Substitutions in a minibinder against a bacterial winged helix-turn-helix protein

The target is a bacterial winged helix-turn-helix domain-containing protein: PRPSEDEKEIIRIGQLEVNQLEHKVSVGGSEVVLTLKEYELLRKFLQHPGIVFSRDKLLNDIWGYEFSGETRTVDVHIRTLRQKLGEAGELIETIRGVGYRMAAVK

The starting minibinder: MRPLTEEEAKAIVSAMHNIFVDIIMKYNLDEDEKEILKEMMRESAAILGRRLARRLGGKISAEVLYKKIYRSFSALLN

Co-folded model of the target and the binder:
């Protein structure tokens, strides 16, 4: 088996905090309840700041390559994720014609 | 009545999917409203599964189609 990955337990950007061990998200100290897919999207963005992911890439990575659903599924989840994150939702950027990314900030 | 192609069947399913997307994107649904929408997704997927299986000449069972369609629709709320 592989050794443990060197992965941060807690990722923090501005008011946004994600505890990866507990699968908990908070904004400004207040817990935000995300669905499993919303959480997985957020985690993927936080692990790859600045990287633009296409809707197809996100669909395959989060919902699985056997899921042949519609790419608009991604758009819906980004909308609800942004909504739940409040002002922290601005960290998730739409790159028109390409996809979505997390802003590369501290 | 001519058989549908698989592409035509996928287009019909996609049109219904877009209706659900539009509803979700336009309104801030509460939990009761989401449950209503989920039931509509289940029922429409069942109807589509049965009707499209027949129009595809039985090449894909209604149950297989229902499961695929419902999974696609309900993923919008998960």
């Amino acid at each position: 088996p592989r050794p443990s990955e060197d992965e941060k337990e807690i990722i923090r950007i501005g008011q946004l905090e994600v505890n990866q061990l507990e699968h908990k998200v908070s904004v400004g100290g207040s817990e935000v309840v995300l669905t499993l897919k919303e959480y997985e999207l957020l985690r993927k963005f936080l692990q790859h700041p600045g990287i633009v992911f296409s809707r197809d890439k996100l669909l395959n990575d989060i919902w699985g390559y056997e899921f042949s659903g519609e790419t608009r599924t991604v758009d819906v989840h980004i909308r609800t994720l942004r909504q739940k994150l409040g002002e922290a939702g601005e960290l998730i950027e739409t790159i028109r014609g390409v996809g979505y990314r997390m802003a590369a900030v501290k | 009545m001519r058989p549908l192609t698989e592409e035509e069947a996928k287009a019909i399913v996609s049109a219904m999917h877009n209706i659900f997307v539009d509803i979700i994107m336009k309104y801030n649904l509460d939990e009761d409203e989401k449950e209503i929408l989920k039931e509509m997704m289940r029922e429409s997927a069942a109807i589509l599964g049965r009707r499209l299986a027949r129009r595809l000449g039985g090449k894909i069972s209604a149950e297989v189609l229902y499961k695929k369609i419902y999974r696609s629709f309900s993923a919008l709320l998960n």

The structures and binding effects described here may be plausible, but all are computed, not measured.

With Ile24Val, Asn28Leu and Ala75Gly on the binder, predicted binding is far down against the template, meaning the best design so far, here the starting one. In the template, Ile24 grazes target Val76 and Arg79, loop residue Asn28 hydrogen-bonds to target Arg79 and Gln83, and Ala75 rests on target Phe67. Leucine cannot make those bonds and glycine may loosen helix 3, but the candidate has no reliable pose to check.

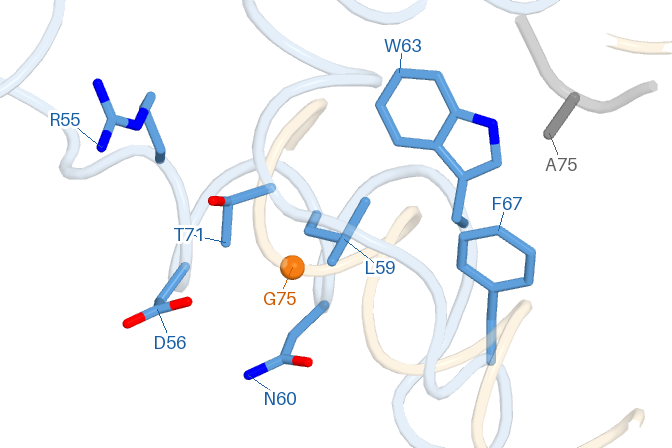
Ala75Gly laid onto the template's pose, old side chain gray and new orange, with target residues including Trp63 and Phe67 in blue. These views use one predicted model apiece and draw its polar contacts as dashes; the discussion ignores those that don't recur across predictions.

The binder with Ser14Asp and His17Leu is a weaker predicted hit than the template. On helix 1, Ser14 hydrogen-bonds to target Glu70 and His17 lies against the same glutamate. The new pose is uncertain, but an acid and a hydrocarbon both seem poor neighbors for that carboxylate.

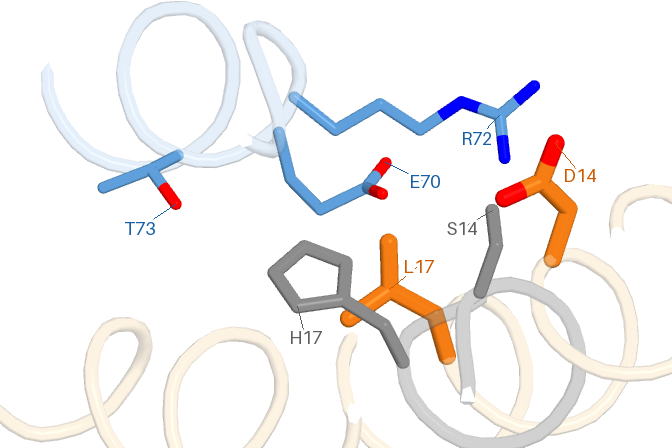
Ser14Asp and His17Leu, with target Glu70, Arg72 and Thr73.

The binder bearing Ser72Ile is predicted to perform like the template. This helix 3 serine only brushes the target loop at Phe67, Gly69 and Glu70. Isoleucine settles against target Ser68 and Gly69, and binder Ile24 gains packing with target Val76. The extra contact brings no evident benefit, and the template stays.

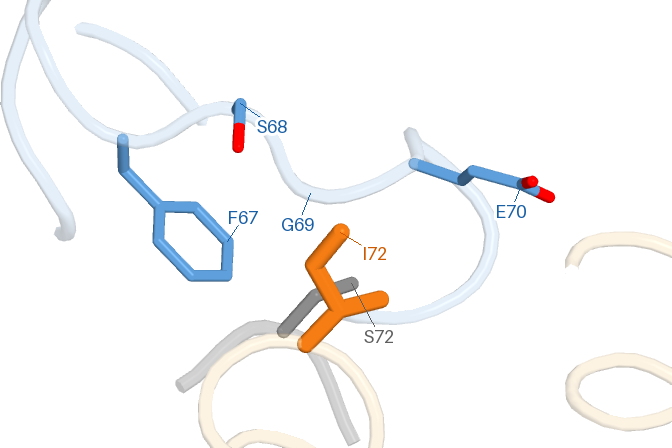
Ser72Ile, with target Phe67, Ser68, Gly69 and Glu70.

Together, Asn28Gln, Ser72Met and Ala75Ile appear highly detrimental to predicted binding. All lengthen a side chain: Asn28 at target Arg79 and Gln83, Ser72 beside the target loop, and Ala75 against target Phe67. Crowding is plausible, though no dependable pose emerges and no single substitution can be blamed.

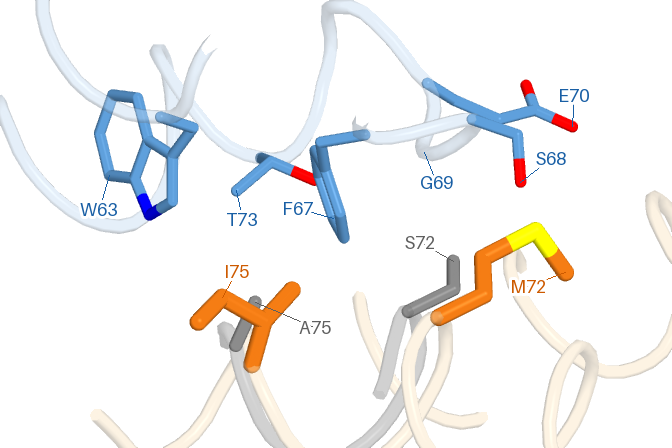
Ala75Ile and Ser72Met, with target Trp63, Phe67, Gly69 and Thr73.

Lys10Arg, Ser14Arg and Asn78Asp on the binder send predicted binding up, and all three enter the template. Position 10 has no lasting target contact either way, and Arg14 only grazes target Glu70, where serine made a hydrogen bond. The larger change is at the C-terminus. Asn78 merely skims the target, whereas Asp78 makes backbone hydrogen bonds with target Thr35 and His77, lies against Lys37 and hydrogen-bonds to Trp63. A carboxylate should suit a lysine and an indole NH, although this candidate does not isolate its contribution.

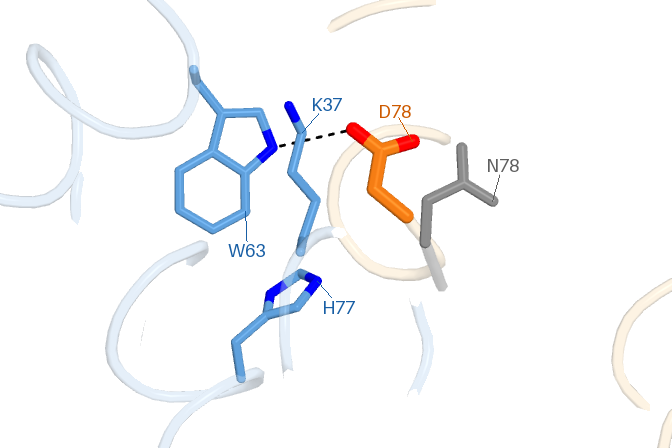
Asn78Asp, with target Lys37, Trp63 and His77.

The binder with Arg71Tyr and Leu76Ser is a far weaker predicted hit than the template. On helix 3, Arg71 leans on target Phe67, and Leu76 covers target Thr73 and Val76. A small polar serine would probably give up that nonpolar packing, but the candidate cannot be placed reliably, and the tyrosine may also matter.

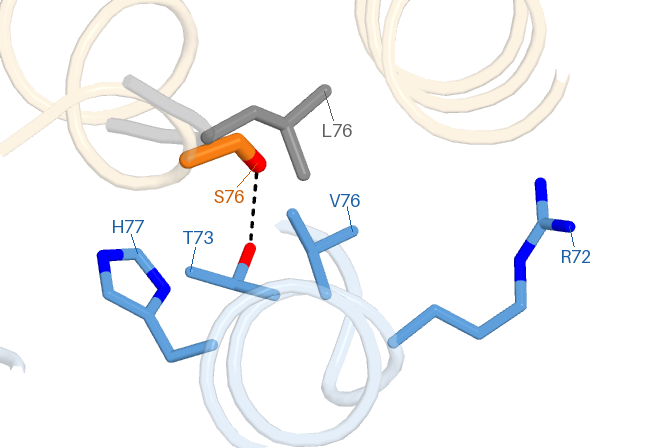
Leu76Ser, with target Arg72, Thr73, Val76 and His77.

The binder bearing Val21Ala outperforms the template in the predictions and replaces it. Valine on helix 1 touches target Arg72 and Val76, while alanine keeps only Arg72. Losing a contact does not itself explain a gain. Perhaps the smaller side chain lets the helices seat more comfortably, or alanine's greater helix propensity helps.

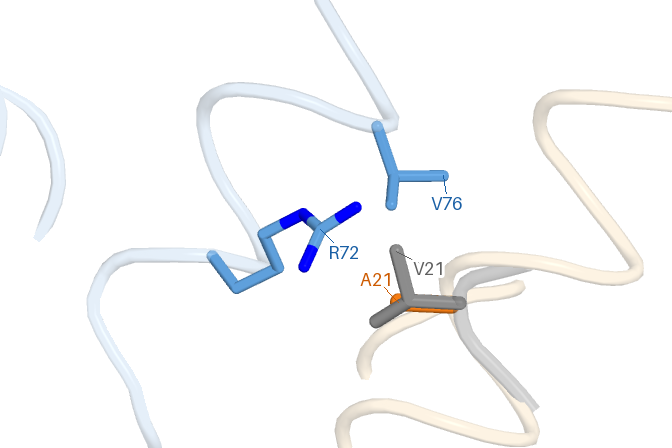
Val21Ala, with target Arg72 and Val76.

Asp22Ser with Asp78Tyr appears strongly detrimental to computed binding. In the template, Asp22 on helix 1 forms a salt bridge with target Arg72, and Asp78 sits by target Lys37 and Trp63. Each substitution takes a negative charge away from a basic neighbor, which may be why no convincing pose is found.

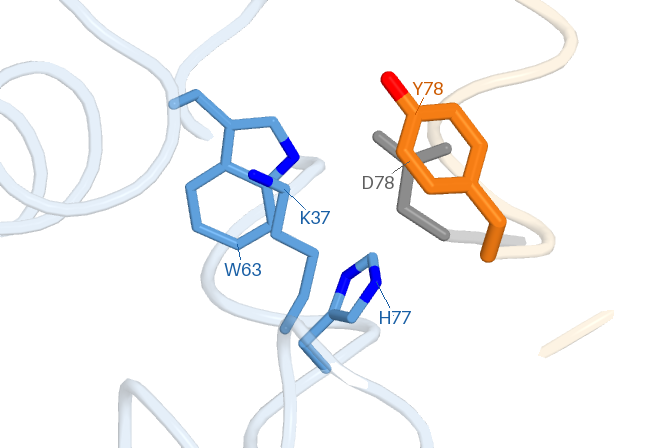
Asp78Tyr, with target Lys37, Trp63 and His77.

With Ala21Pro, Asp22Asn and Leu76Ile on the binder, predicted binding falls far below the template's. Ala21 and Asp22 both engage target Arg72, and Leu76 meets target Thr73 and Val76. With the new pose unresolved, there are several suspects: proline can disrupt helix 1, asparagine cannot form the salt bridge, and beta-branched isoleucine may fit differently from leucine.

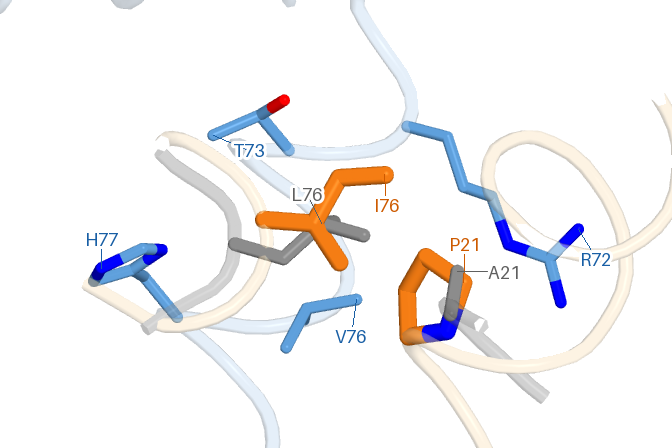
Leu76Ile and Ala21Pro laid onto the template's pose, with target Arg72, Thr73, Val76 and His77.

The binder with Arg14Trp, Asp22Gly and Asn28Asp is a much weaker predicted hit. In the current template, Arg14 forms a salt bridge with target Glu70 and Asn28 has no persistent contact. Trp14 instead hydrogen-bonds to the backbone of target Gly69, Gly22 loses target Arg72, and Asp28 gains a salt bridge to target Arg79 and a hydrogen bond to Gln83. The new interactions apparently cannot repay the lost charge pairs, or the flexibility glycine adds to a helix.

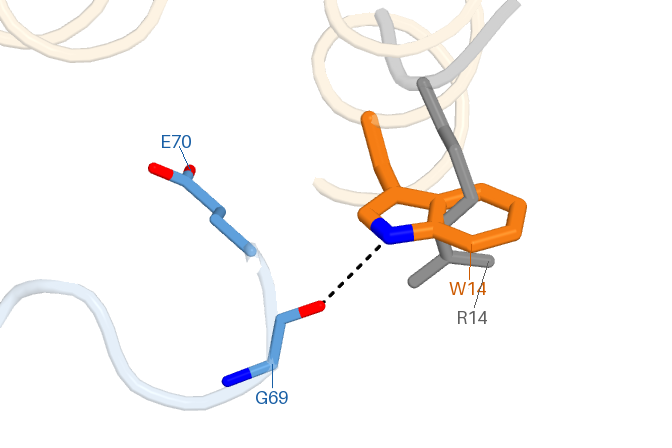
Arg14Trp, with target Gly69 and Glu70.

The binder bearing Asp22Asn and Arg71Lys is predicted to underperform the template. Lys71 still lies on target Phe67, but Asn22 reduces the salt bridge with target Arg72 to a hydrogen bond, and binder Asp78 loses its bond to target Trp63. These weakened polar contacts are a likely cause, though the two substitutions are not separated.

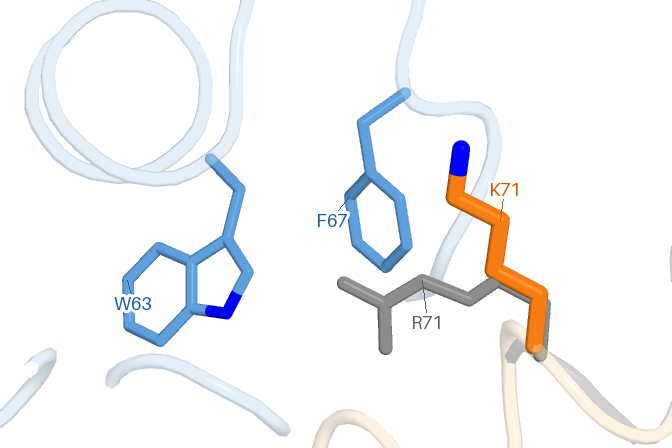
Arg71Lys, with target Trp63 and Phe67.

Asp78Val alone appears very detrimental to predicted binding. Valine retains the backbone hydrogen bonds with target Thr35 and His77 and the packing against Lys37, but loses the hydrogen bond to target Trp63 along with the charge. This suggests that the carboxylate itself matters, and that holding the backbone in place is not enough.

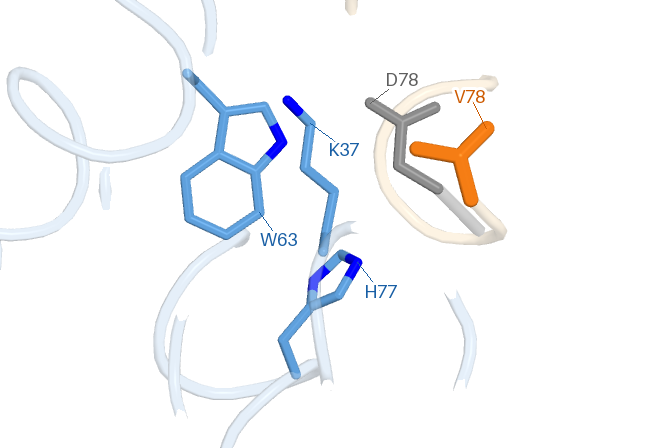
Asp78Val, with target Lys37, Trp63 and His77.

Met25Trp and Leu76Phe on the binder bring expected binding sharply down from the template's. Met25 on helix 1 lies across target Val76 and Arg79, with a backbone hydrogen bond to the latter, and binder Leu76 reaches the same valine from helix 3. Rigid aromatic rings may be too bulky here, although there is no trustworthy pose to show it.

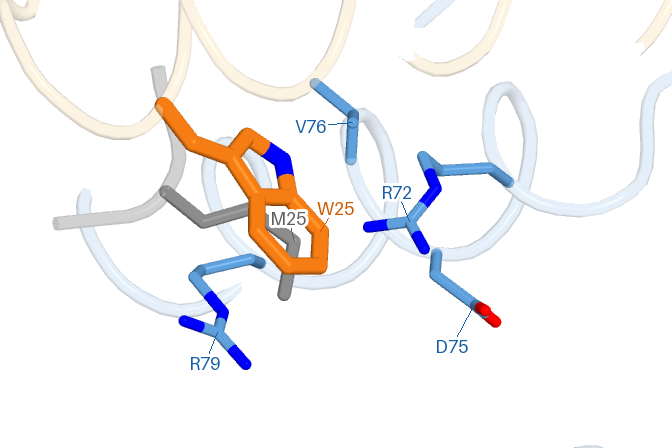
Met25Trp, with target Arg72, Asp75, Val76 and Arg79.

The binder with Ala21Ile, Ser72Asn and Leu77Ile is a far weaker predicted hit, with no settled pose. Binder Ser72 and Leu77 make only glancing contacts, with the target loop and target His77 respectively, while Ala21 sits against target Arg72. Renewed bulk at position 21 is a reasonable suspect, given that alanine does better than valine, but the others may contribute.

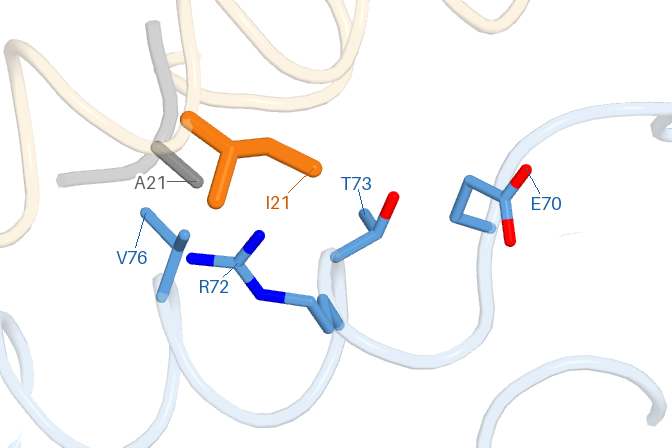
Ala21Ile, with target Glu70, Arg72, Thr73 and Val76.

The binder bearing Asp78Trp underperforms the template by a wide predicted margin. Aspartate's hydrogen bonds with target Thr35, His77 and Trp63 disappear, as does its packing against Lys37, leaving a faint touch on His77. The indole seems too large to sit where even valine keeps the backbone bonds.

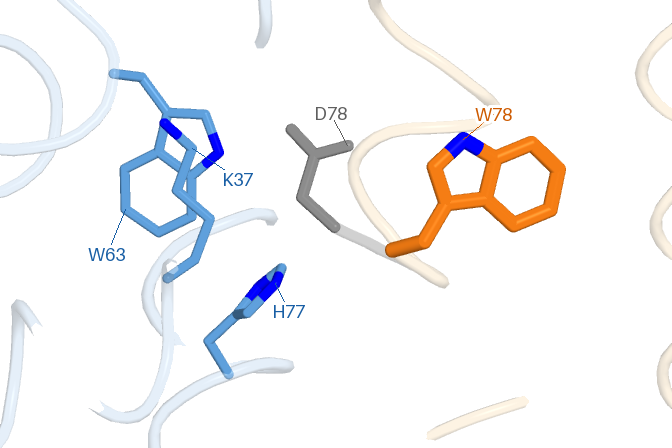
Asp78Trp, with target Lys37, Trp63 and His77.

Met16Glu with Ser72Ile appears beneficial to predicted binding, and both pass into the template. Position 16 on helix 1 has no sustained target contact before or after, while Ile72 turns serine's light touch on the target loop into packing against Gly69. Ser72Ile alone is neutral in the starting design, so the gain could come from Glu16, from the pair or from the changed background. The contacts do not settle it.

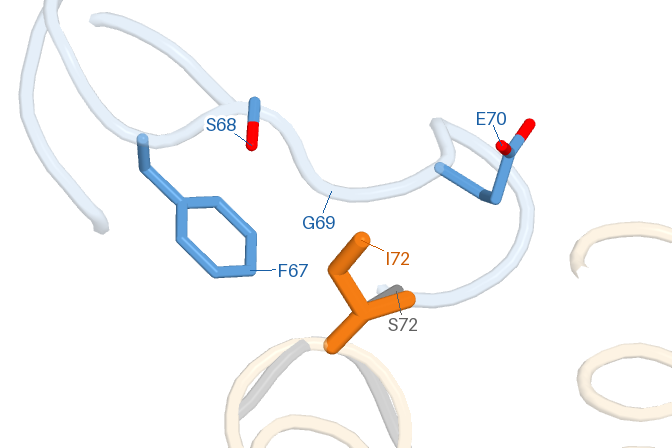
Ser72Ile, with target Phe67, Ser68, Gly69 and Glu70.

With Met25Tyr and Ala75Ser on the binder, modelled binding is far down against the template. Tyr25 keeps methionine's contacts with target Val76 and Arg79 and adds Asp75, and Ser75 still meets target Phe67, but binder His17 loses its packing with target Arg72. These modest changes hardly explain so large a drop. The ring may displace helix 1, or the serine hydroxyl may be awkward against a phenyl ring.

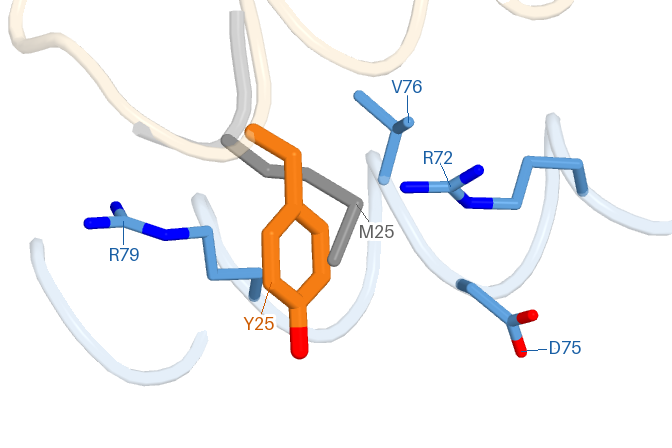
Met25Tyr, with target Arg72, Asp75, Val76 and Arg79.

The binder with Ala75Ser, Leu76Asn and Asp78Ser is a much weaker predicted hit than the template. Polar groups replace the nonpolar side chains facing target Phe67, Thr73 and Val76, and the carboxylate beside target Lys37 and Trp63 goes. No reliable pose results, plausibly because the end of helix 3 and its tail lose their hold together.

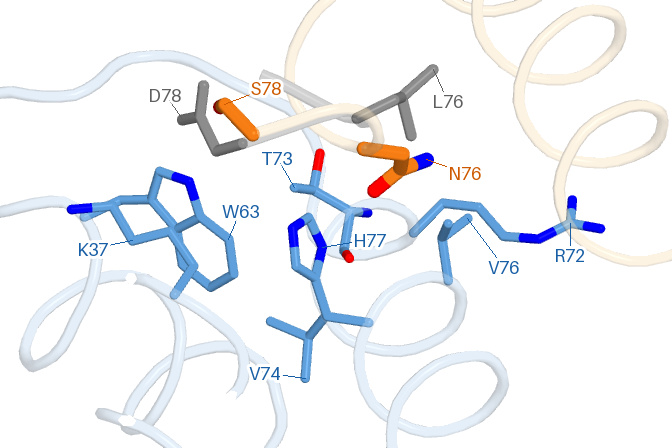
Leu76Asn and Asp78Ser laid onto the template's pose, with target Lys37, Trp63, Thr73, Val76 and His77.

The binder bearing Arg14Asp is predicted to underperform the template badly. Arginine lies along target Glu70 and forms a salt bridge with it, whereas aspartate scarcely reaches it. Binder His17 also loses its contact with Glu70 and its hydrogen bond to target Thr73, and Ile72 comes off target Gly69. Repulsion between the acids probably unsettles this whole stretch of the interface.

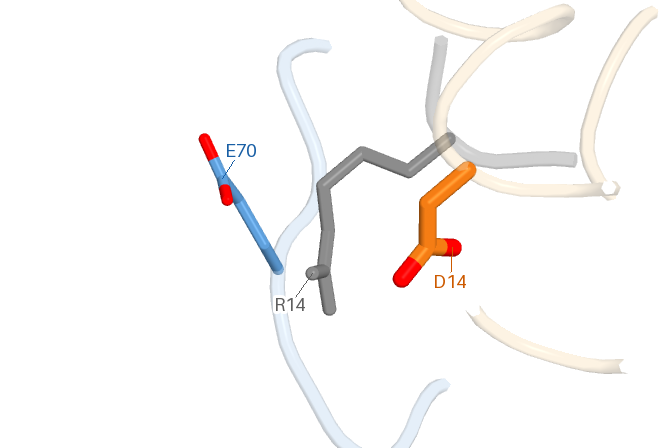
Arg14Asp, with target Glu70.

The best design carries Lys10Arg, Ser14Arg, Met16Glu, Val21Ala, Ser72Ile and Asn78Asp. It is predicted to bind far better than the start, and its interface is modelled with confidence.

Its sequence: MRPLTEEEARAIVRAEHNIFADIIMKYNLDEDEKEILKEMMRESAAILGRRLARRLGGKISAEVLYKKIYRIFSALLD

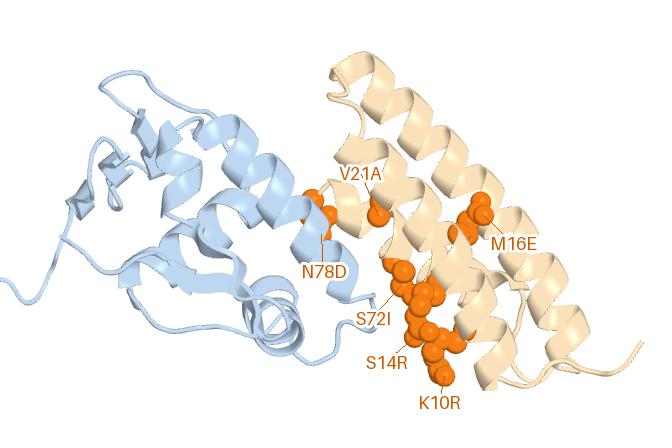
The whole final complex, target pale blue and binder pale orange, with side chains that differ from the start as orange spheres.

Against this target, the predictions favor matched charges around a compact nonpolar patch. On binder helix 1, they favor arginine at 14 for target Glu70 and aspartate at 22 for target Arg72, with His17 touching both and hydrogen-bonding to target Thr73. At the C-terminus they favor aspartate at 78, beside target Lys37 and bonded to Trp63. Single substitutions support the choices at 14 and 78, as well as a small alanine at 21.

The nonpolar preferences are less certain, because they rest on combined substitutions. The favored arrangement has binder Ile24, Met25 and Leu76 around target Val76, Arg71 and a small Ala75 against target Phe67, and Ile72 on target Gly69. The predictions argue against an acid at 14, a hydrophobic or aromatic residue at 78 and bulk at 21, and more tentatively against losing the charge at 22, aromatic rings at 25 or 76, and polar side chains at 75 or 76.